# Editing a nanobody against a Thalassospira stress responsive protein

The target is a stress responsive protein from Thalassospira.

Target sequence: MIRHVVLLQFSGVTKPDDIKDVLGAIKANAVATPGMVGFAGGKNLQGGGLNQGFTHCYTLDFVDAKARDAYLDRLDNDETCWRLSDMTVGGLGGILSMNIDVTDITSSE

Starting nanobody, numbered sequentially along the chain: QVQLQESGGGLVQAGGSLRLSCAASGSISSNAMMGWYRQAPGKQREFVAISYRKRSSYAGSVKGRFTISRDNAKNTVYLQMNSLEPEDTAVYYCNVEGLFRSYWGQGTQVTVSA

Computed backbone of the complex, before any changes:
Amino acid sequence: MIRHVVLLQFSGVTKPDDIKDVLGAIKANAVATPGMVGFAGGKNLQGGGLNQGFTHCYTLDFVDAKARDAYLDRLDNDETCWRLSDMTVGGLGGILSMNIDVTDITSSE
Amino acid sequence: QVQLQESGGGLVQAGGSLRLSCAASGSISSNAMMGWYRQAPGKQREFVAISYRKRSSYAGSVKGRFTISRDNAKNTVYLQMNSLEPEDTAVYYCNVEGLFRSYWGQGTQVTVSA
């Protein structure tokens, strides 16, 4: 199972309704993608410490890399999703992402 | 679904010019970073030029000789290469950076003879 993790540093001038619209489009593209099995997200509850300025997080779970790639292709063709790059601090620099193969990394040690 | 097709490579004499084109299939956003990299035999792939939000950036070795341009209506990026030198001989690759992944073309050969 592949988990796609996205951390977002929305700028202070970004309106809450605009955040809702973009995350809604991201969710809609996820729901439309065969092999997407989970979506979760929300505001960062950590108001200080090592939050690195990130305000929001969402995750997507995919059965395999093919499903994840199909989703990413849909996303890159959605102009509403591209608004994300106008809403974060430093444009694309306010977005941090990773993809993991969901395993228990402690189970074989 | 996003596929990149380069064209415009070939053989040219030193001092000559070529124009490379890269058409992206699908409907990639005009806000995507699009650019060119090159790889000479036995060397690592190196940055050549990138276009992002009406800004352009170049490797020092090509600045002033190469110009990147973009036609968002055709979803196409161009590389105008002037004053070509034998050291410019390489396979040139188109690159598009999506929100969360990279897309690469198959490459086009550019050969500059003395």

The structures and binding effects described here are computed, not measured, so however plausible, they remain predictions.

## 1. Ser27Ala + Arg101Ile

The starting nanobody, the first incumbent, cannot be placed reliably on the target, so its contacts are unknown. What follows from Ser27Ala in CDR1 with Arg101Ile in CDR3?

Prediction: The mutant ranks worse and is dropped. Its placement is also uncertain, so contacts offer no explanation.

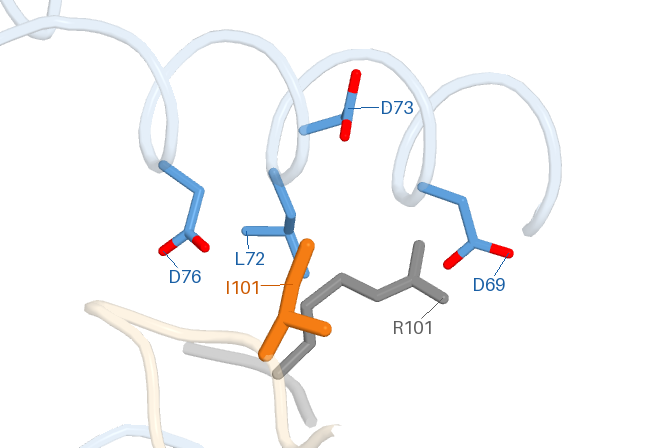
Arg101Ile near target Leu72 and Asp73, with the old side chain gray, the new one orange and target residues blue. Each close-up shows one of several predicted models, with close polar atoms joined by dashes; only those that persist from model to model count as bonds in the text.

## 2. Tyr103Trp

CDR3's Tyr103 has no known partner either. How does a larger ring fare?

Prediction: Predicted affinity is about unchanged, and the incumbent stays. Trp103 only grazes target Asp76, probably too lightly to matter.

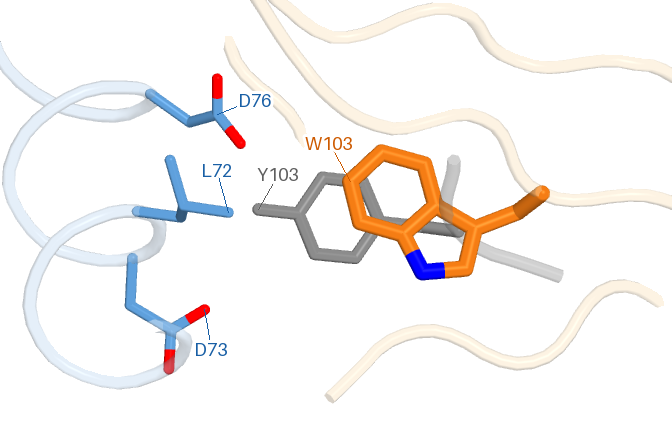
Tyr103Trp near target Leu72, Asp73 and Asp76.

## 3. Ser29His

The contacts of CDR1's Ser29 are likewise undefined. What does histidine do here?

Prediction: The mutant is predicted to bind more tightly and becomes the incumbent. His29 hydrogen-bonds to target Glu79 and rests against Trp82. A ring that is both flat and polar plausibly suits these helical neighbours and helps settle the nanobody in place.

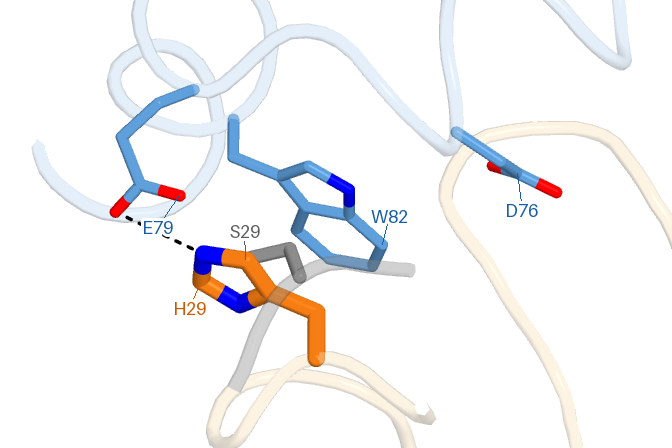
Ser29His near target Asp76, Glu79 and Trp82.

## 4. Ala32Ser

Ala32 in CDR1 brushes target Trp82. Does adding a hydroxyl matter?

Prediction: The modelled interaction holds steady, and alanine stays. Serine makes the same faint contact and gains no hydrogen bond to the target.

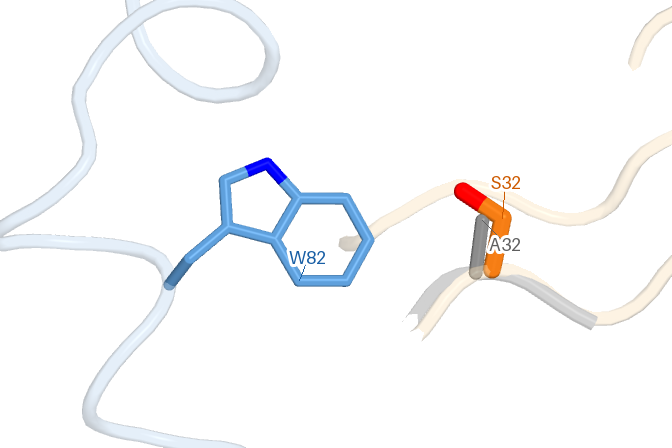
Ala32Ser beside target Trp82.

## 5. Arg101Tyr

In the incumbent, Arg101 lies against target Leu72 and forms a salt bridge with Asp73. What happens with tyrosine?

Prediction: Predicted affinity falls sharply, and the edit is discarded. No reliable binding arrangement remains, probably because a neutral ring cannot replace the charge pairing.

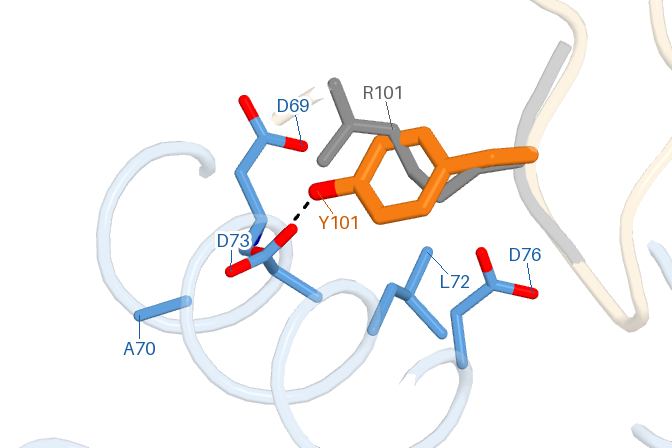
Arg101Tyr near target Asp69, Leu72, Asp73 and Asp76.

## 6. Tyr103Asn

The binder's Tyr103 now hydrogen-bonds to target Asp76. How does the shorter asparagine compare?

Prediction: It ranks about the same and is not adopted. Asn103 has no lasting target contact, suggesting that the hydrogen bond contributes little.

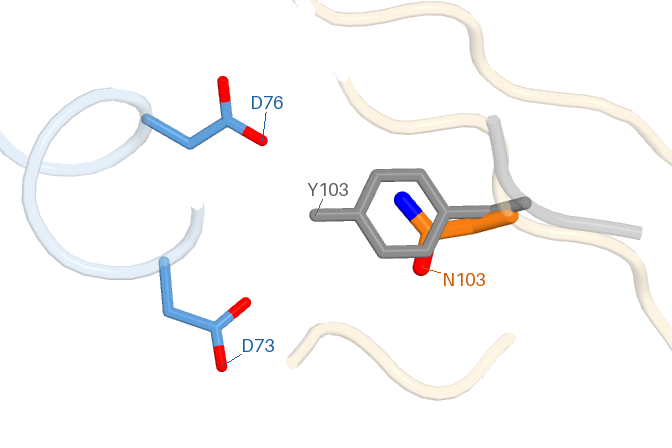
Tyr103Asn near target Asp73 and Asp76.

## 7. Tyr52Thr + Arg53Tyr

In CDR2, Tyr52 touches target Leu92 and hydrogen-bonds to its backbone. Arg53 bonds to the backbone of target Ser85 and forms a salt bridge with Asp86. What if both change?

Prediction: The modelled interaction gets weaker, so neither edit is kept. Placement becomes uncertain. Losing the salt bridge may contribute, but the two effects cannot be separated.

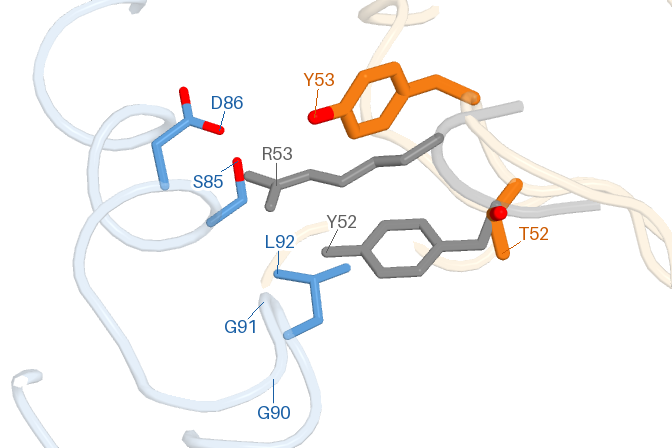
Tyr52Thr + Arg53Tyr near target Ser85, Asp86 and Leu92.

## 8. Leu99Trp + Arg101His

CDR3's Leu99 nestles against target Cys81 and Trp82 and makes a backbone hydrogen bond to Asp76, while Arg101 pairs with target Asp73. How do tryptophan and histidine fare?

Prediction: The mutant ranks far worse and is dropped. It has no dependable binding geometry. Crowding by tryptophan, loss of charge with the mostly neutral histidine, or both could be responsible.

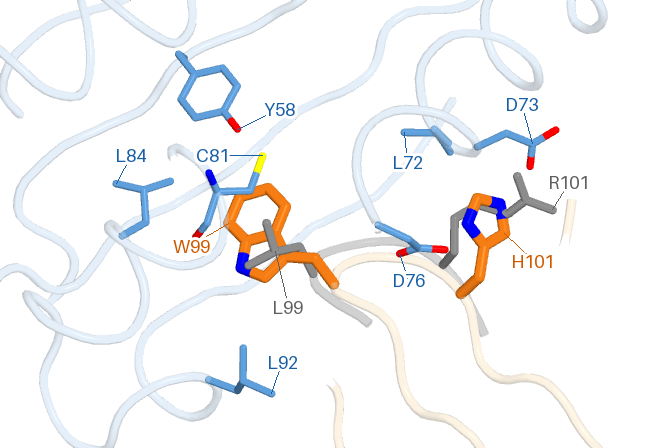
Leu99Trp + Arg101His near target Leu72, Asp73, Asp76 and Cys81.

## 9. Tyr52Phe

The binder's Tyr52 meets target Leu92 through both packing and a hydrogen bond. What does removing its hydroxyl do?

Prediction: The predicted effect is negative, and tyrosine stays. The mutant cannot be placed with confidence. The missing hydrogen bond or the wholly nonpolar ring might be the cause.

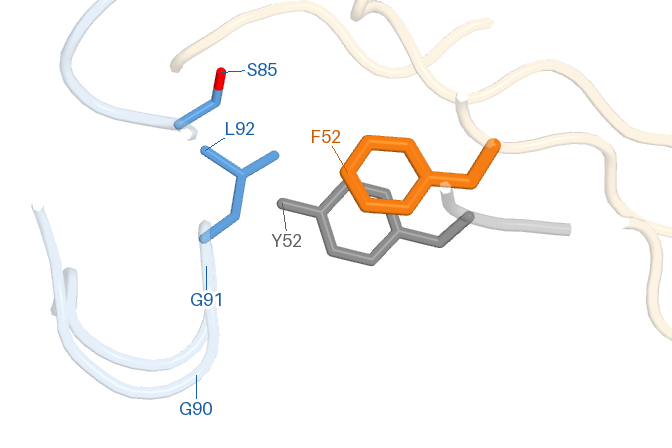
Tyr52Phe near target Gly90, Gly91 and Leu92.

## 10. Arg101Trp

The binder's Arg101 spans target Leu72 and Asp73. What about tryptophan in its place?

Prediction: This mutant is predicted to bind much more weakly and is set aside. Its contacts are unresolved, but as with tyrosine, aromatic surface seems a poor substitute for positive charge.

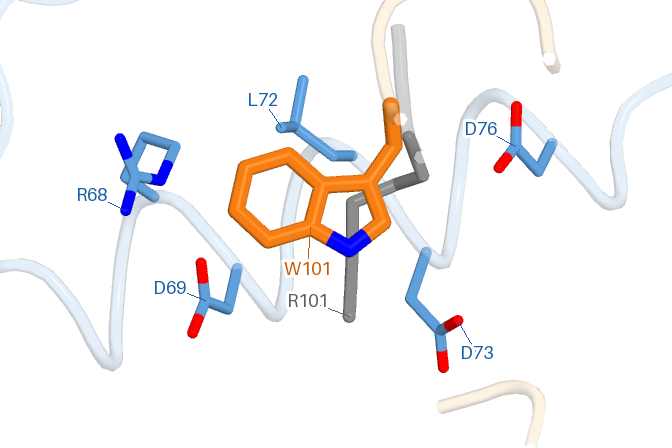
Arg101Trp near target Asp69, Leu72 and Asp73.

## 11. Arg101Thr

Threonine is small and polar. What happens when it replaces that same arginine beside target Leu72 and Asp73?

Prediction: Predicted affinity falls, and arginine stays. Placement is again unreliable. Since a small residue also loses ground, bulk alone is unlikely to explain the losses here.

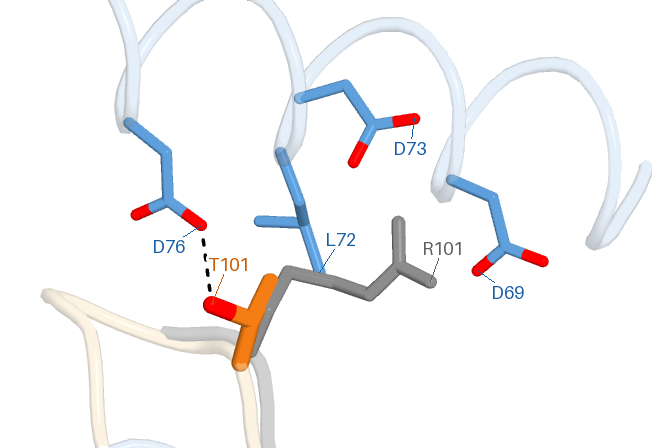
Arg101Thr near target Leu72, Asp73 and Asp76.

## 12. Ser102Glu

Ser102 in CDR3 makes no persistent target contact. Does a negative charge change anything?

Prediction: The predicted effect is neutral, and the incumbent stands. Glutamate finds no partner either, so the position appears to lie outside the interface.

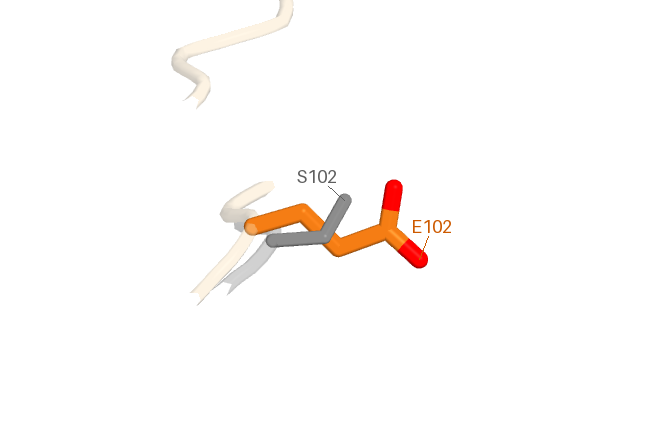
Ser102Glu, with no target residue close enough to draw.

## 13. Tyr52Glu

The binder's Tyr52 leans on target Leu92 and bonds to its backbone. How does glutamate compare?

Prediction: The mutant ranks about level and is not kept. Glu52 has no stable target contact, while the binder's Leu99 gains packing with target Leu75. Tyrosine's hydrogen bond thus seems dispensable, and the contacts do not fully explain why phenylalanine fares worse.

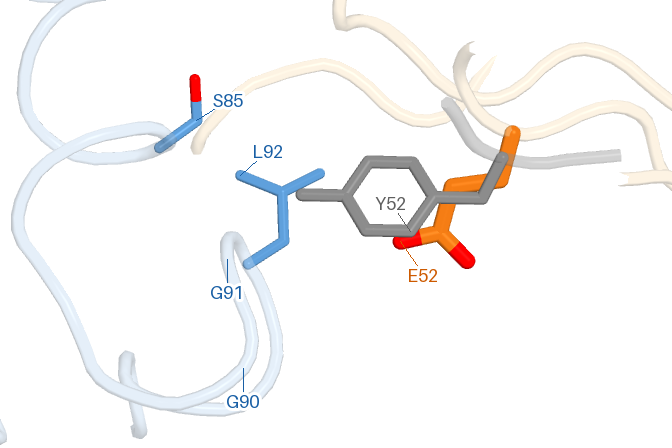
Tyr52Glu near target Ser85, Gly91 and Leu92.

## 14. Asn31Asp + Gly98Pro

CDR1's Asn31 touches target Trp82 and hydrogen-bonds to Ser85 and Asp86. CDR3's Gly98 skims target Asp76, Trp82 and Leu92. What do aspartate and proline bring?

Prediction: The modelled interaction gets far weaker, and both edits are dropped. No clear arrangement emerges. Aspartate may repel target Asp86 and proline may distort CDR3, but neither is tested alone.

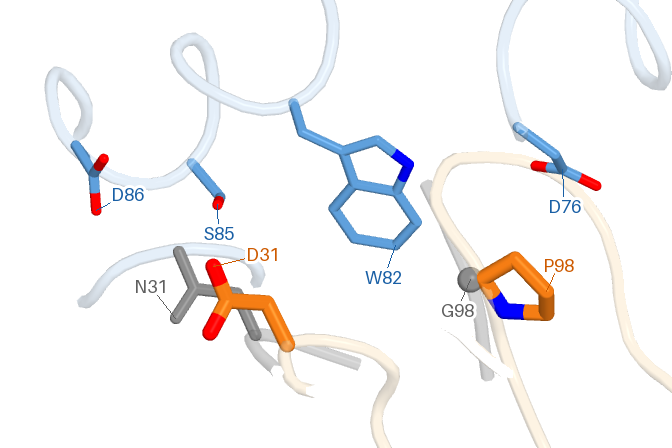
Asn31Asp + Gly98Pro near target Asp76, Trp82, Ser85 and Asp86.

## 15. Met33Ala + Glu97Arg

CDR1's Met33 sits against target Leu92, which CDR3's Glu97 only just reaches. What comes of shrinking one and reversing the other's charge?

Prediction: Predicted affinity rises, and both edits join His29 in the incumbent. Arg97 lies along target Leu92 and hydrogen-bonds to the backbones of Leu92 and Ile95. Ala33 keeps only slight contact with that leucine, and the binder's Phe100 loses its packing with target Ser97. Alanine may make room for arginine to reach backbone carbonyls, though the credit belongs to the pair.

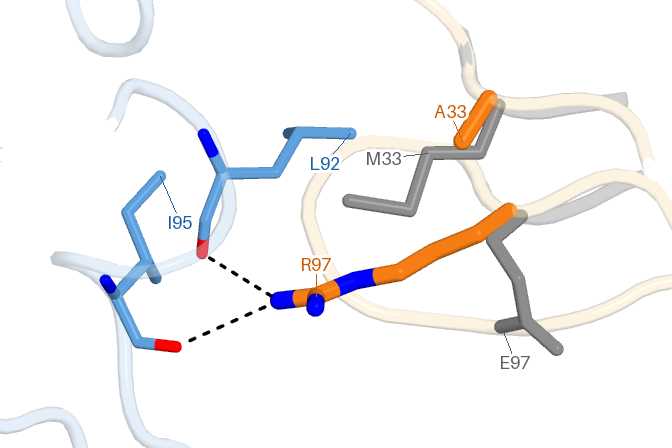
Met33Ala + Glu97Arg near target Leu92 and Ile95.

## 16. Ser56Thr

Ser56 in CDR2 has no regular target partner. What does an extra methyl group do?

Prediction: Predicted affinity hardly moves, and serine stays. Threonine also remains off the interface. Elsewhere, the binder's Ala32 gains packing with target Trp82, and its Arg101 a salt bridge with target Asp69, without evident benefit.

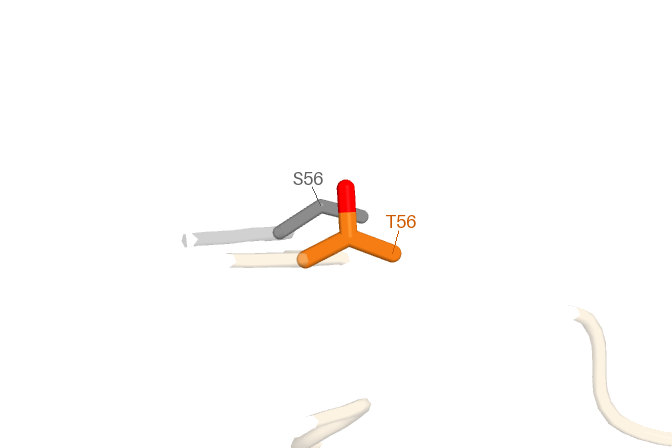
Ser56Thr, with no target residue near enough to show.

## 17. Tyr52Arg

The binder's Tyr52 now touches target Gly91 and Leu92, still bonding to the latter's backbone. How does arginine fare?

Prediction: The modelled interaction is about as strong, and the incumbent remains. Arg52 touches target Leu92 and hydrogen-bonds to Ser85, which loses its bonds to the binder's Asn31 and Arg53. Ala32 gains packing with target Trp82, and Phe100 a backbone bond to target Ser97. These changes may cancel out.

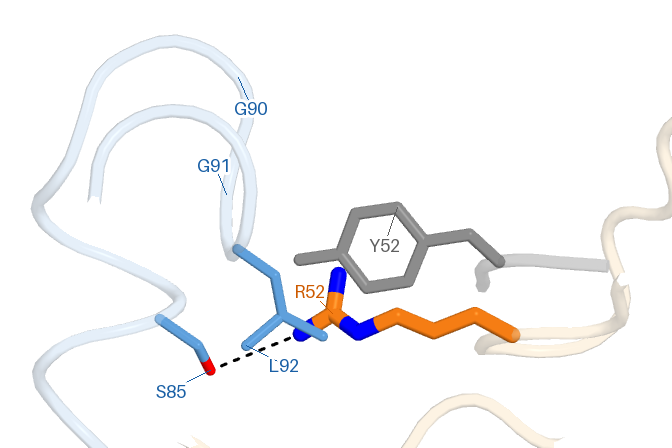
Tyr52Arg near target Ser85, Gly91 and Leu92.

## 18. Leu99Ile

The binder's Leu99 fits against target Cys81 and Trp82, its backbone bonded to Asp76. What does its isomer do?

Prediction: The mutant is predicted to bind more weakly and is dropped. Ile99 keeps the same partners. Target Ser85 trades a hydrogen bond with the binder's Asn31 for one with Arg53, and Ala32 gains packing with target Trp82. These contacts do not explain the loss, though branching nearer the backbone may fit less well.

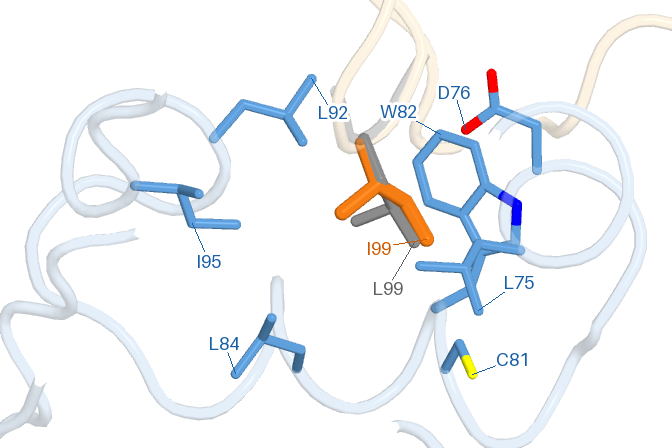
Leu99Ile near target Leu75, Asp76, Cys81 and Trp82.

## 19. Phe100Glu

CDR3's Phe100 sits among target His4, Val6, Leu72, Leu75, Leu84 and Ile95. What happens with glutamate there?

Prediction: Predicted affinity rises greatly, and the mutant becomes the incumbent. Glu100 hydrogen-bonds to target His4, Tyr58 and Tyr71, touches Val6, Leu75 and both tyrosines, and makes a backbone bond to Ser97. This largely hydrophobic pocket apparently holds donors that a carboxylate can satisfy and a phenyl ring cannot. Elsewhere, Ala32 gains packing with target Trp82 and Leu99 with target Leu75, while Asn31 loses its bond to target Ser85.

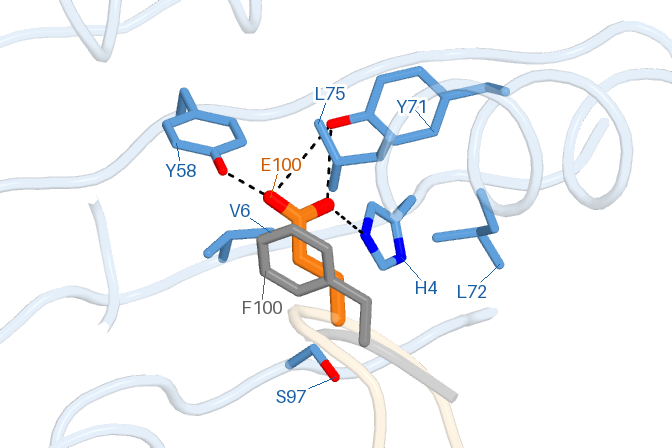
Phe100Glu among target His4, Val6, Tyr58, Tyr71 and Leu75.

## What this target wants from a binder

The best design carries Ser29His + Met33Ala + Glu97Arg + Phe100Glu. It ranks far better than the start, and its interface is predicted with moderate confidence.

Final sequence: QVQLQESGGGLVQAGGSLRLSCAASGSIHSNAAMGWYRQAPGKQREFVAISYRKRSSYAGSVKGRFTISRDNAKNTVYLQMNSLEPEDTAVYYCNVRGLERSYWGQGTQVTVSA

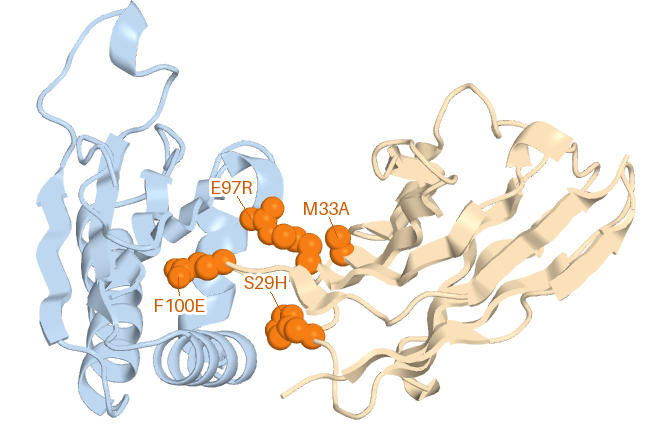
The final complex, with the target pale blue, the binder pale orange and side chains that differ from the start as orange spheres.

The predictions favor an interface centred on the binder's CDR3: glutamate at 100 for the pocket's histidine and tyrosines, arginine at 101 for target Asp73, and leucine at 99 against target Leu75, Cys81 and Trp82. They also favor arginine at 97, together with alanine at 33, for reaching the target backbone, and histidine at 29 beside target Glu79 and Trp82.

The binder's Asn31, Arg53 and Gly98 seem worth keeping, though the evidence comes only from paired edits. Position 52 accepts tyrosine, glutamate or arginine, all long with polar ends, and the edits tried at 32, 56, 102 and 103 make little difference. The predictions argue against neutral replacements at 101, and against even the conservative-looking isoleucine at 99 and phenylalanine at 52.